The surface covered by this binder is a run of strands with an exposed edge, next to a patch formed by helices and a loop. It belongs to coenzyme PQQ synthesis protein D (PqqD) from Demequina, and the sequence shown may be one domain of that protein.

Target: MIPDDALVTATWDDLIERDGQALALSGNDVSLLSELATAAVLFCAEGDATVSAIAAHLEELFGAPEGADTSAAVREVLTTLQNRGVVSITG

Starting design, a minibinder of 77 residues: QRRRYRFGDEAFRDELLEAFARELPAGRPPEEIARSVAELVRRVRRRVSGEDAAPDNLSASVIESPGWRSERLRRRQ

A model of the two together, with the target as the first chain:
Amino acid sequence: MIPDDALVTATWDDLIERDGQALALSGNDVSLLSELATAAVLFCAEGDATVSAIAAHLEELFGAPEGADTSAAVREVLTTLQNRGVVSITG
Amino acid sequence: QRRRYRFGDEAFRDELLEAFARELPAGRPPEEIARSVAELVRRVRRRVSGEDAAPDNLSASVIESPGWRSERLRRRQ
Repeated sequence: MIPDDALVTATWDDLIERDGQALALSGNDVSLLSELATAAVLFCAEGDATVSAIAAHLEELFGAPEGADTSAAVREVLTTLQNRGVVSITG
Repeated sequence: QRRRYRFGDEAFRDELLEAFARELPAGRPPEEIARSVAELVRRVRRRVSGEDAAPDNLSASVIESPGWRSERLRRRQ
């Protein structure tokens, strides 16, 4: 389980953004990010951020997720982003 | 912090963004979108990598946010 104070760092090789969605390249992996995932990635690209800071930012922009708590949803999104090489989670 | 531009130069990035905006219409299934994105990126990478490269084995996917409804009333606090 990823702790709330884990640090999230942007690790993509290239990124382009249009209309709130981003296309990220890392190695040979290309990922089209949802608006929420885009916001998370751009937030931590301006400076490393904790999981809890990212969760607070996303909740402010998009409200709370349905059917799951915010922390669980954020961890799931961040884990997927890490698996694609878009972010790195340490902590 | 070395950056590598894998999408090519600025002109290719602009062309990619424009094609991307055309390929992301509302309502398409995610697997169709991923396929279109992979084809687009392969075209751009072929130009950048030169004619010697074999077709790329790019992996493309759509990162969804299944816990959020995607209504994304962004001004919602």

The structures and binding effects described here are inferred by computation, and none has been observed in an experiment. Each step mutates the running best, initially the starting design, and is compared with it.

Step 1 is Q77E, at the binder's tail, where Gln77 only grazes the target's Leu61. The variant ranks about level and is not kept. Its pose is uncertain, so the new glutamate's contacts cannot be judged.

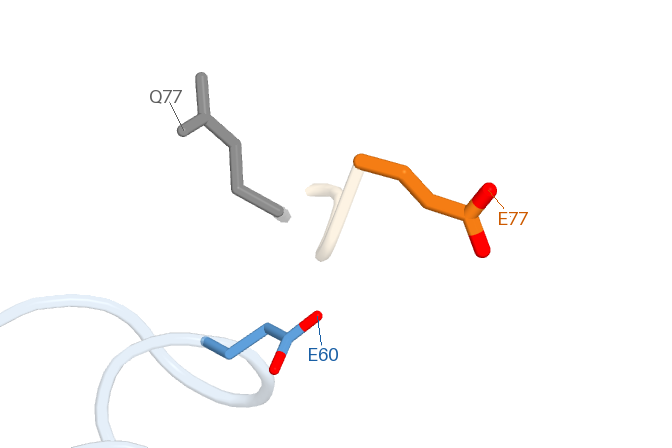
Q77E near the target's Glu60, with the variant laid onto the earlier pose; in close-ups the old side chain is gray, the new one orange and target residues blue. Each close-up shows one of several predicted models, with close polar atoms joined by dashes; the text follows the consensus of the predictions, so the two can differ.

Step 2, F20M, changes a residue in the binder's first helix that rests on the target's Leu23 and Leu32. It is predicted to be harmless, and the running best stands. Methionine keeps Leu23 and trades Leu32 for the target's Ile16, suggesting that a flexible nonpolar chain can replace the ring.

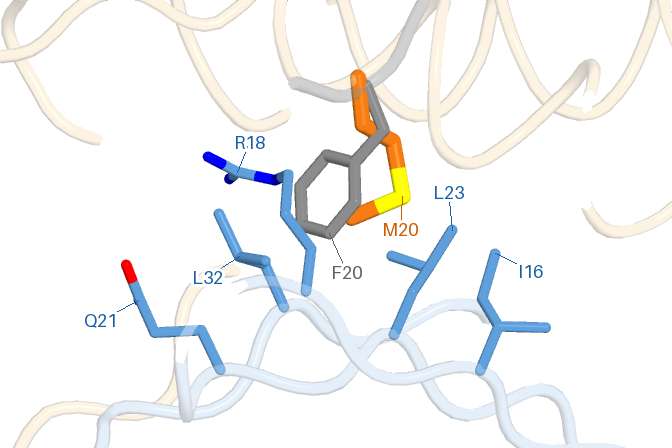
F20M with the target's Ile16, Leu23 and Leu32.

Step 3 combines F7Y, L17F, F20R and L73V. Phe7, in a binder loop, lies against the target's Asp14 and Leu25; Leu17 covers the target's Ile16; Phe20 meets its two leucines; and Leu73 has no lasting partner. The variant ranks lower and is dropped. No reliable pose emerges. Placing a charged arginine against leucines could be costly, but its effect cannot be separated from the others.

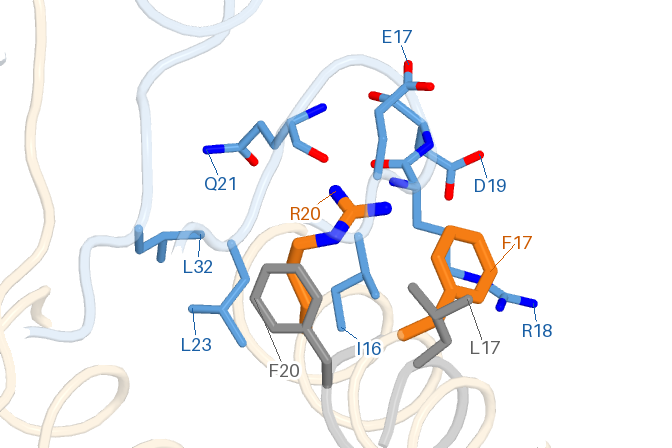
F20R and L17F laid onto the earlier pose, near the target's Ile16, Arg18, Leu23 and Leu32.

In step 4, S65A removes a loop hydroxyl from a residue that hydrogen-bonds to the target's Ser34 and touches its Leu36. Predicted affinity is about unchanged, and serine stays. The hydrogen bond may be dispensable, though an uncertain pose weakens that inference.

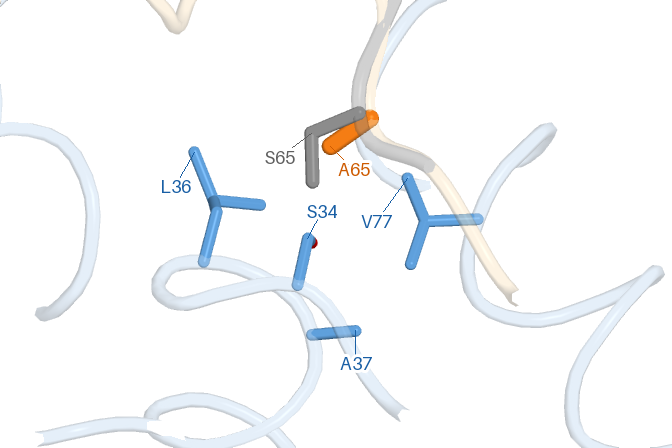
S65A beside the target's Ser34 and Leu36.

Step 5 returns to Gln77 and its faint contact with the target's Leu61, this time with Q77M. The variant performs much like the running best in silico and is set aside. Methionine finds no steady partner. Together with Q77E, this suggests that the tail's last residue contributes little.

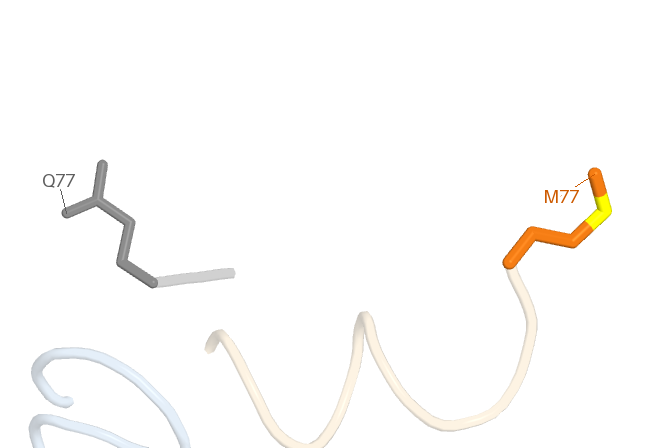
Q77M, with the old binder laid onto the new pose and no target residue close enough to draw.

Step 6 brings R13H, V62E and L73Q. The binder's Arg13, in the first helix, forms a salt bridge with the target's Asp14 and a hydrogen bond to the backbone of its Leu15. Val62, in the binder's strand, touches the target's Leu32, while Leu73 has no steady contact. Predicted affinity decreases, and the set is discarded. The pose is unreliable. Histidine is shorter than arginine and mostly neutral, and glutamate is a poor neighbor for leucine, so either could contribute.

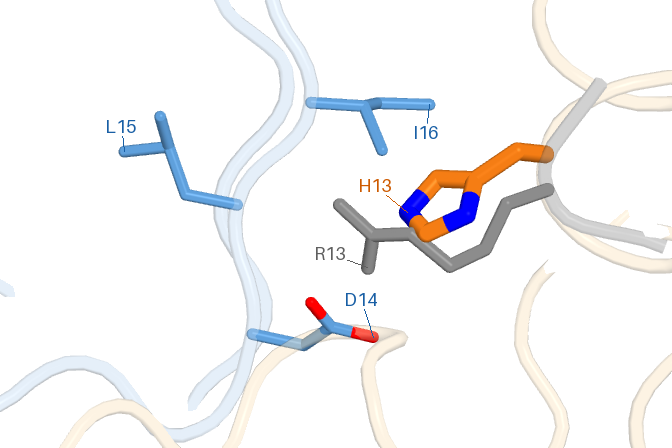
R13H laid onto the earlier pose, by the target's Asp14, Leu15 and Ile16.

Step 7 replaces three arginines through R45N, R74M and R76Y. From the binder's second helix, Arg45 hydrogen-bonds to the target's Asn28; from the third, Arg74 pairs with the target's Glu35; and Arg76 brushes the target's Leu61 and Phe62. The ranking hardly moves, so the arginines remain. None of the replacements holds a contact, although the binder's Asn57 now bonds to Asn28. Exposed polar contacts often add little because water competes for them, which may apply here.

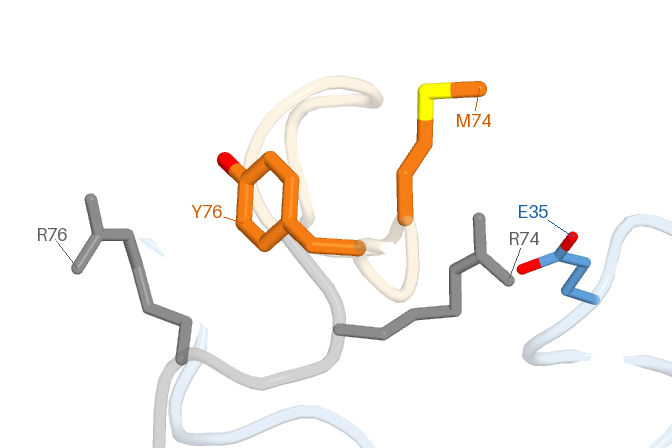
R74M and R76Y near the target's Glu35, with the old binder laid onto the new pose.

Step 8, V37L, lengthens a side chain in the second helix that sits against the target's Leu23. The variant outperforms the starting design in silico and becomes the running best. Leucine retains that partner, and the neighboring Ala38 now reaches the target's Val30. The binder's Ser59 gains a hydrogen bond to the target's Asp29, while its Val62 leaves the target's Leu32. The extra carbon probably seats the helix better on the nonpolar face of the target's strands.

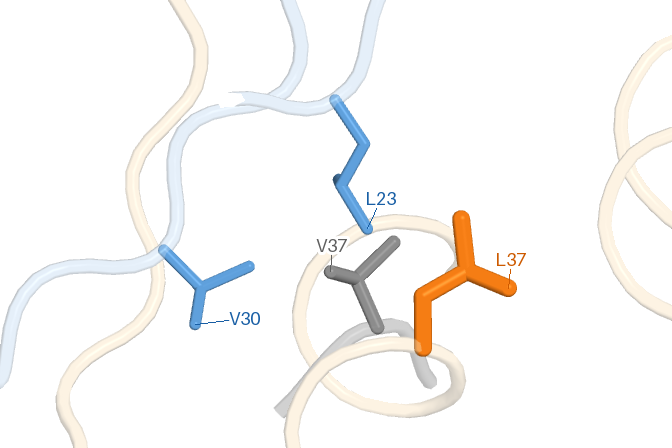
V37L with the target's Leu23 and Val30.

Step 9 joins F7N, A34E, I63V and S70D. In the running best, Phe7 spreads across the target's Asp14, Leu15, Leu23, Ala24 and Leu25. Ile63, in the binder's strand, bonds through its backbone to the target's Leu32 and Ser34 and lies against its Ser31, Leu33, Thr80, Leu81 and Arg84. The binder's Ala34 skims Leu32, and Ser70 has no regular partner. The combination is predicted to be harmful and is not adopted. Asn7 makes only a backbone bond with the target's Asp13, Val63 keeps its backbone bonds but loses Ser31 and Arg84, and neither new acid engages the target. Losing the broad aromatic cover is a plausible cause, though it is not tested alone.

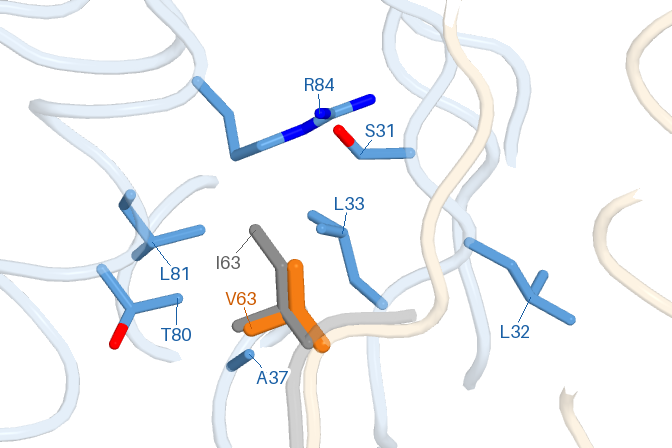
I63V among the target's Ser31, Leu33, Thr80, Leu81 and Arg84.

Step 10, L17A, trims the first-helix leucine that covers the target's Ile16. The result is a near tie, leaving the running best in place. Alanine only grazes the target's Ile16 and Arg18, while the binder's Leu24 gains contact with Arg18, perhaps offsetting the loss.

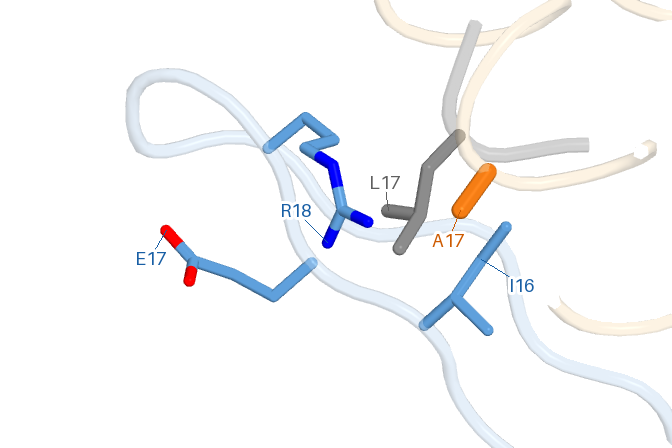
L17A near the target's Ile16, Glu17 and Arg18.

Step 11 introduces aromatic rings with R13Y, L17F and L58W. In this design Arg13 just brushes the target's Ile16, Leu17 rests on it, and Leu58, in the loop before the binder's strand, touches the target's Asn28 and Val30. The variant underperforms in silico and is abandoned. It has no trustworthy pose, so crowding by the larger side chains is only a guess.

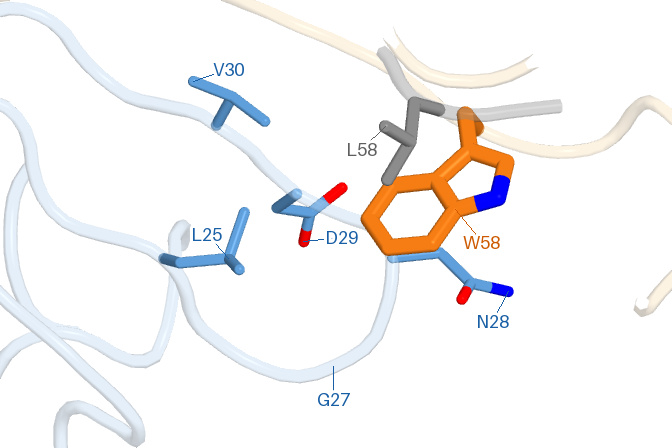
L58W near the target's Asn28, Asp29 and Val30.

Step 12 is Y5L, at a binder loop position with no steady target contact in the running best. It is predicted to be harmless but is not carried forward. Leucine scarcely reaches the target's Asp14, consistent with a position at the rim of the interface.

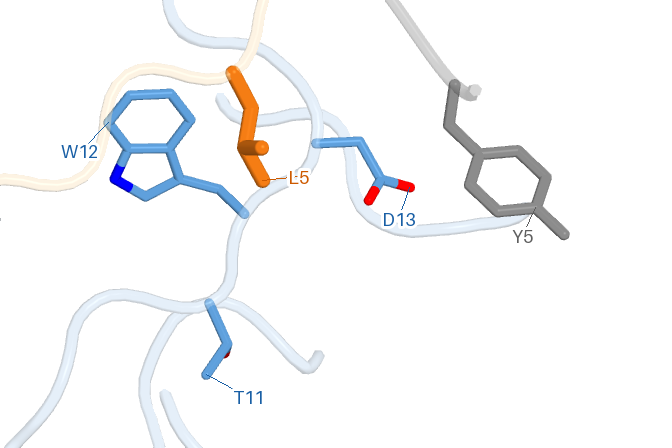
Y5L near the target's Thr11, Trp12 and Asp13, with the old binder laid onto the new pose.

Step 13 groups I33A, S59D and E64A. The binder's Ile33, in the second helix, leans on the target's Leu32. Ser59, in the strand, pairs its backbone with the target's Asn28 and Val30 and hydrogen-bonds to its Asp29, and Glu64 lightly touches the target's Ser34 and Val77. This set ranks lower and goes no further. Ala33 hardly reaches Leu32, and Ala64 remains marginal. Asp59 gains a salt bridge with the target's Arg84 but sits close to Asp29, while the binder's Ser61 and Ile63 lose their contacts with Arg84. Repulsion between the aspartates and thinner nonpolar packing may both matter.

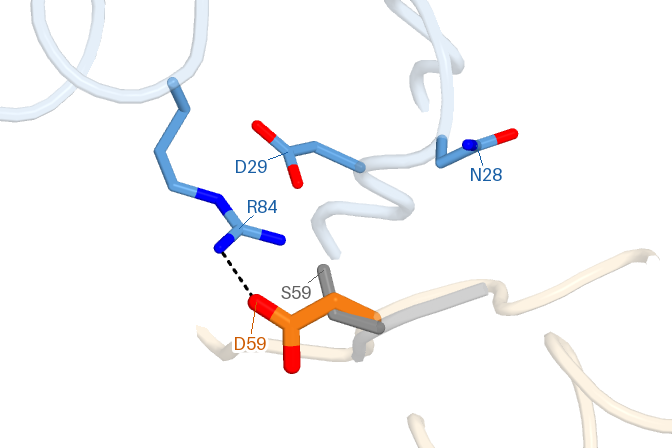
S59D with the target's Asn28, Asp29 and Arg84.

Step 14, A38I, enlarges the second-helix alanine that touches the target's Val30. Predicted affinity decreases, so alanine is retained. The pose is uncertain, but this is a single mutation, and the likely reading is that a bulky, branched side chain does not fit where the helix approaches the target so closely.

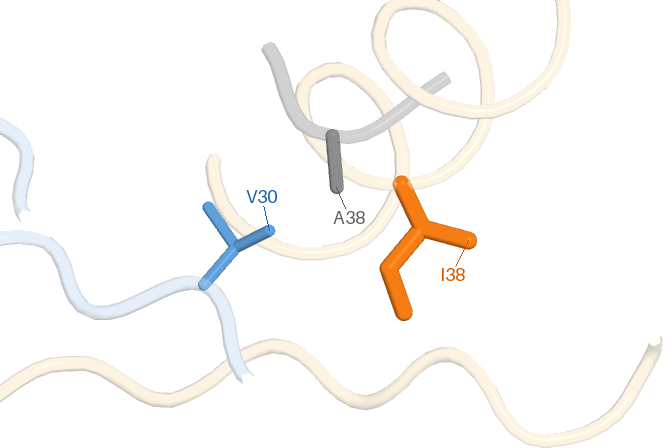
A38I beside the target's Val30.

Step 15 makes E18D, P25D, S59R and I63V. The binder's Glu18 and Pro25, both in the first helix, have no stable partners. Ser59 bonds to the target's Asn28, Asp29 and Val30, and Ile63 lies between the target's edge strand and the helix bearing Thr80, Leu81 and Arg84. The set is predicted to be helpful, and all four mutations enter the running best. Arg59 and Val63 preserve the backbone pairing, and valine still meets the target's Leu33, Thr80 and Leu81. The binder's Asp18 has no partner, and its Asp25 lies near the like-charged Asp19 of the target. These contacts do not explain the gain, although a positive charge near Asp29 may help. Since I63V also appeared in step 9, valine seems tolerated, without clear benefit of its own.

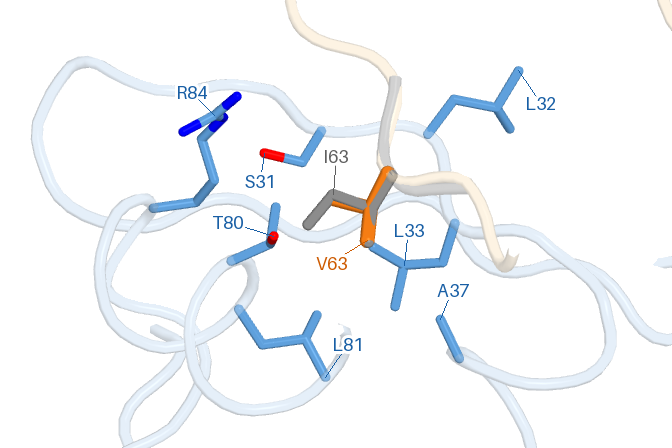
I63V with the target's Leu32, Leu33, Thr80 and Leu81.

Step 16 applies L17A to this new background, where Leu17 still rests on the target's Ile16. The variant ranks higher and takes over as the running best. Alanine again only skims the target's Ile16 and Arg18, but now the binder's Phe7 reaches the target's Val30 and its Leu24 reaches the target's Gln21. A smaller side chain may let the helix settle differently. Given the tie in step 10, that benefit appears to depend on the surrounding sequence.

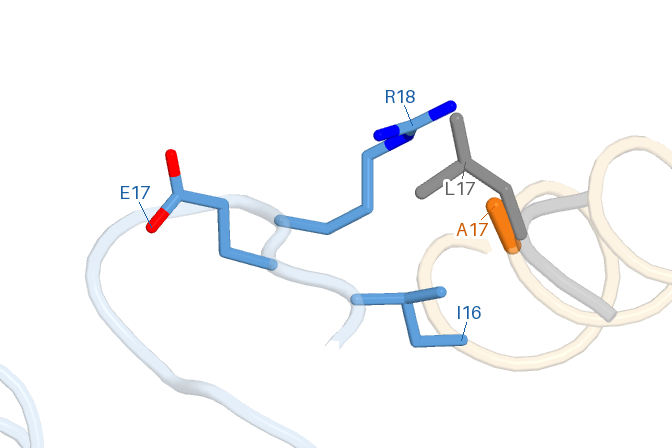
L17A with the target's Ile16, Glu17 and Arg18.

Step 17 combines D14E, F20L and E71S. The binder's Asp14, in the first helix, has no steady partner; Phe20 now spans the target's Ile16, Arg18, Gln21, Ala22, Leu23 and Leu32; and Glu71, in the third helix, grazes the target's Phe62. Predicted affinity increases, and all three are kept. Glu14 forms a salt bridge with the target's Arg18, Leu20 touches just that arginine, and Ser71 has no lasting contact. The binder's Ala17 now sits against both Ile16 and Arg18. Glutamate's longer reach and a closer fit of the helix could explain the gain, but no mutation is isolated.

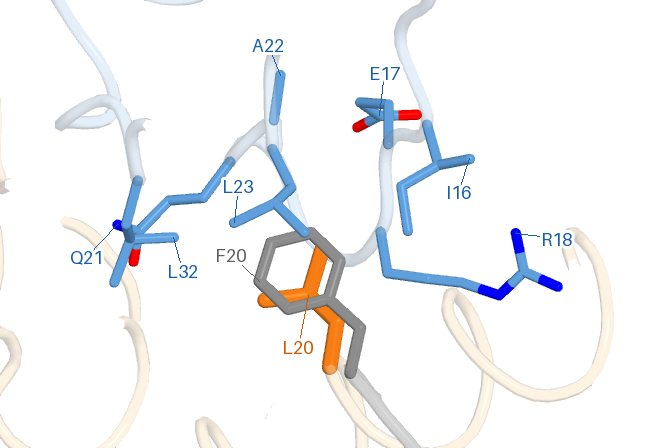
F20L among the target's Ile16, Arg18, Leu23 and Leu32.

This variant is the overall best. It ranks far higher than the start, has a confidently modelled interface, and carries D14E, L17A, E18D, F20L, P25D, V37L, S59R, I63V and E71S. In its final model, the binder's Asp18 also pairs with the target's Arg18, and its Arg59 with the target's Asp29.

Final design: QRRRYRFGDEAFREELADALARELDAGRPPEEIARSLAELVRRVRRRVSGEDAAPDNLRASVVESPGWRSSRLRRRQ

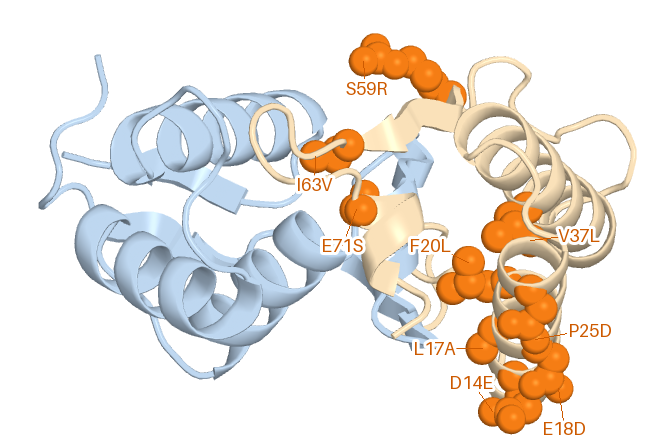
The final complex, with the target pale blue, the binder pale orange and side chains that differ from the start as orange spheres.

The predictions favor a binder whose strand, through positions 59, 61 and 63, pairs with the target's backbone from Asn28 to Ser34, with valine or isoleucine at 63 facing the target's Leu33, Thr80 and Leu81. Two binder aromatics flank this strand: Phe7 across the target's Leu23 and Leu25, and Trp68 on the patch around the target's Leu36, Phe62 and Val74. Trp68 is never mutated, so its importance is inferred from contacts alone.

The clearest preferences, from single mutations, are leucine at binder position 37 against the target's Leu23, a small residue at 38 against its Val30 and, in the later background, alanine at 17 over its Ile16. With less certainty, the models favor nonpolar side chains at binder positions 20 and 33, Arg13 by the target's Asp14, acids at 14 and 18 toward its Arg18, and arginine at 59 by its Asp29. The binder's tail appears to matter little. Bulk at 38 is best avoided. Large rings at 17 or 58, a small polar residue at 7, a charge at 20 and an acid at 59 also deserve caution, though each is seen only alongside other mutations.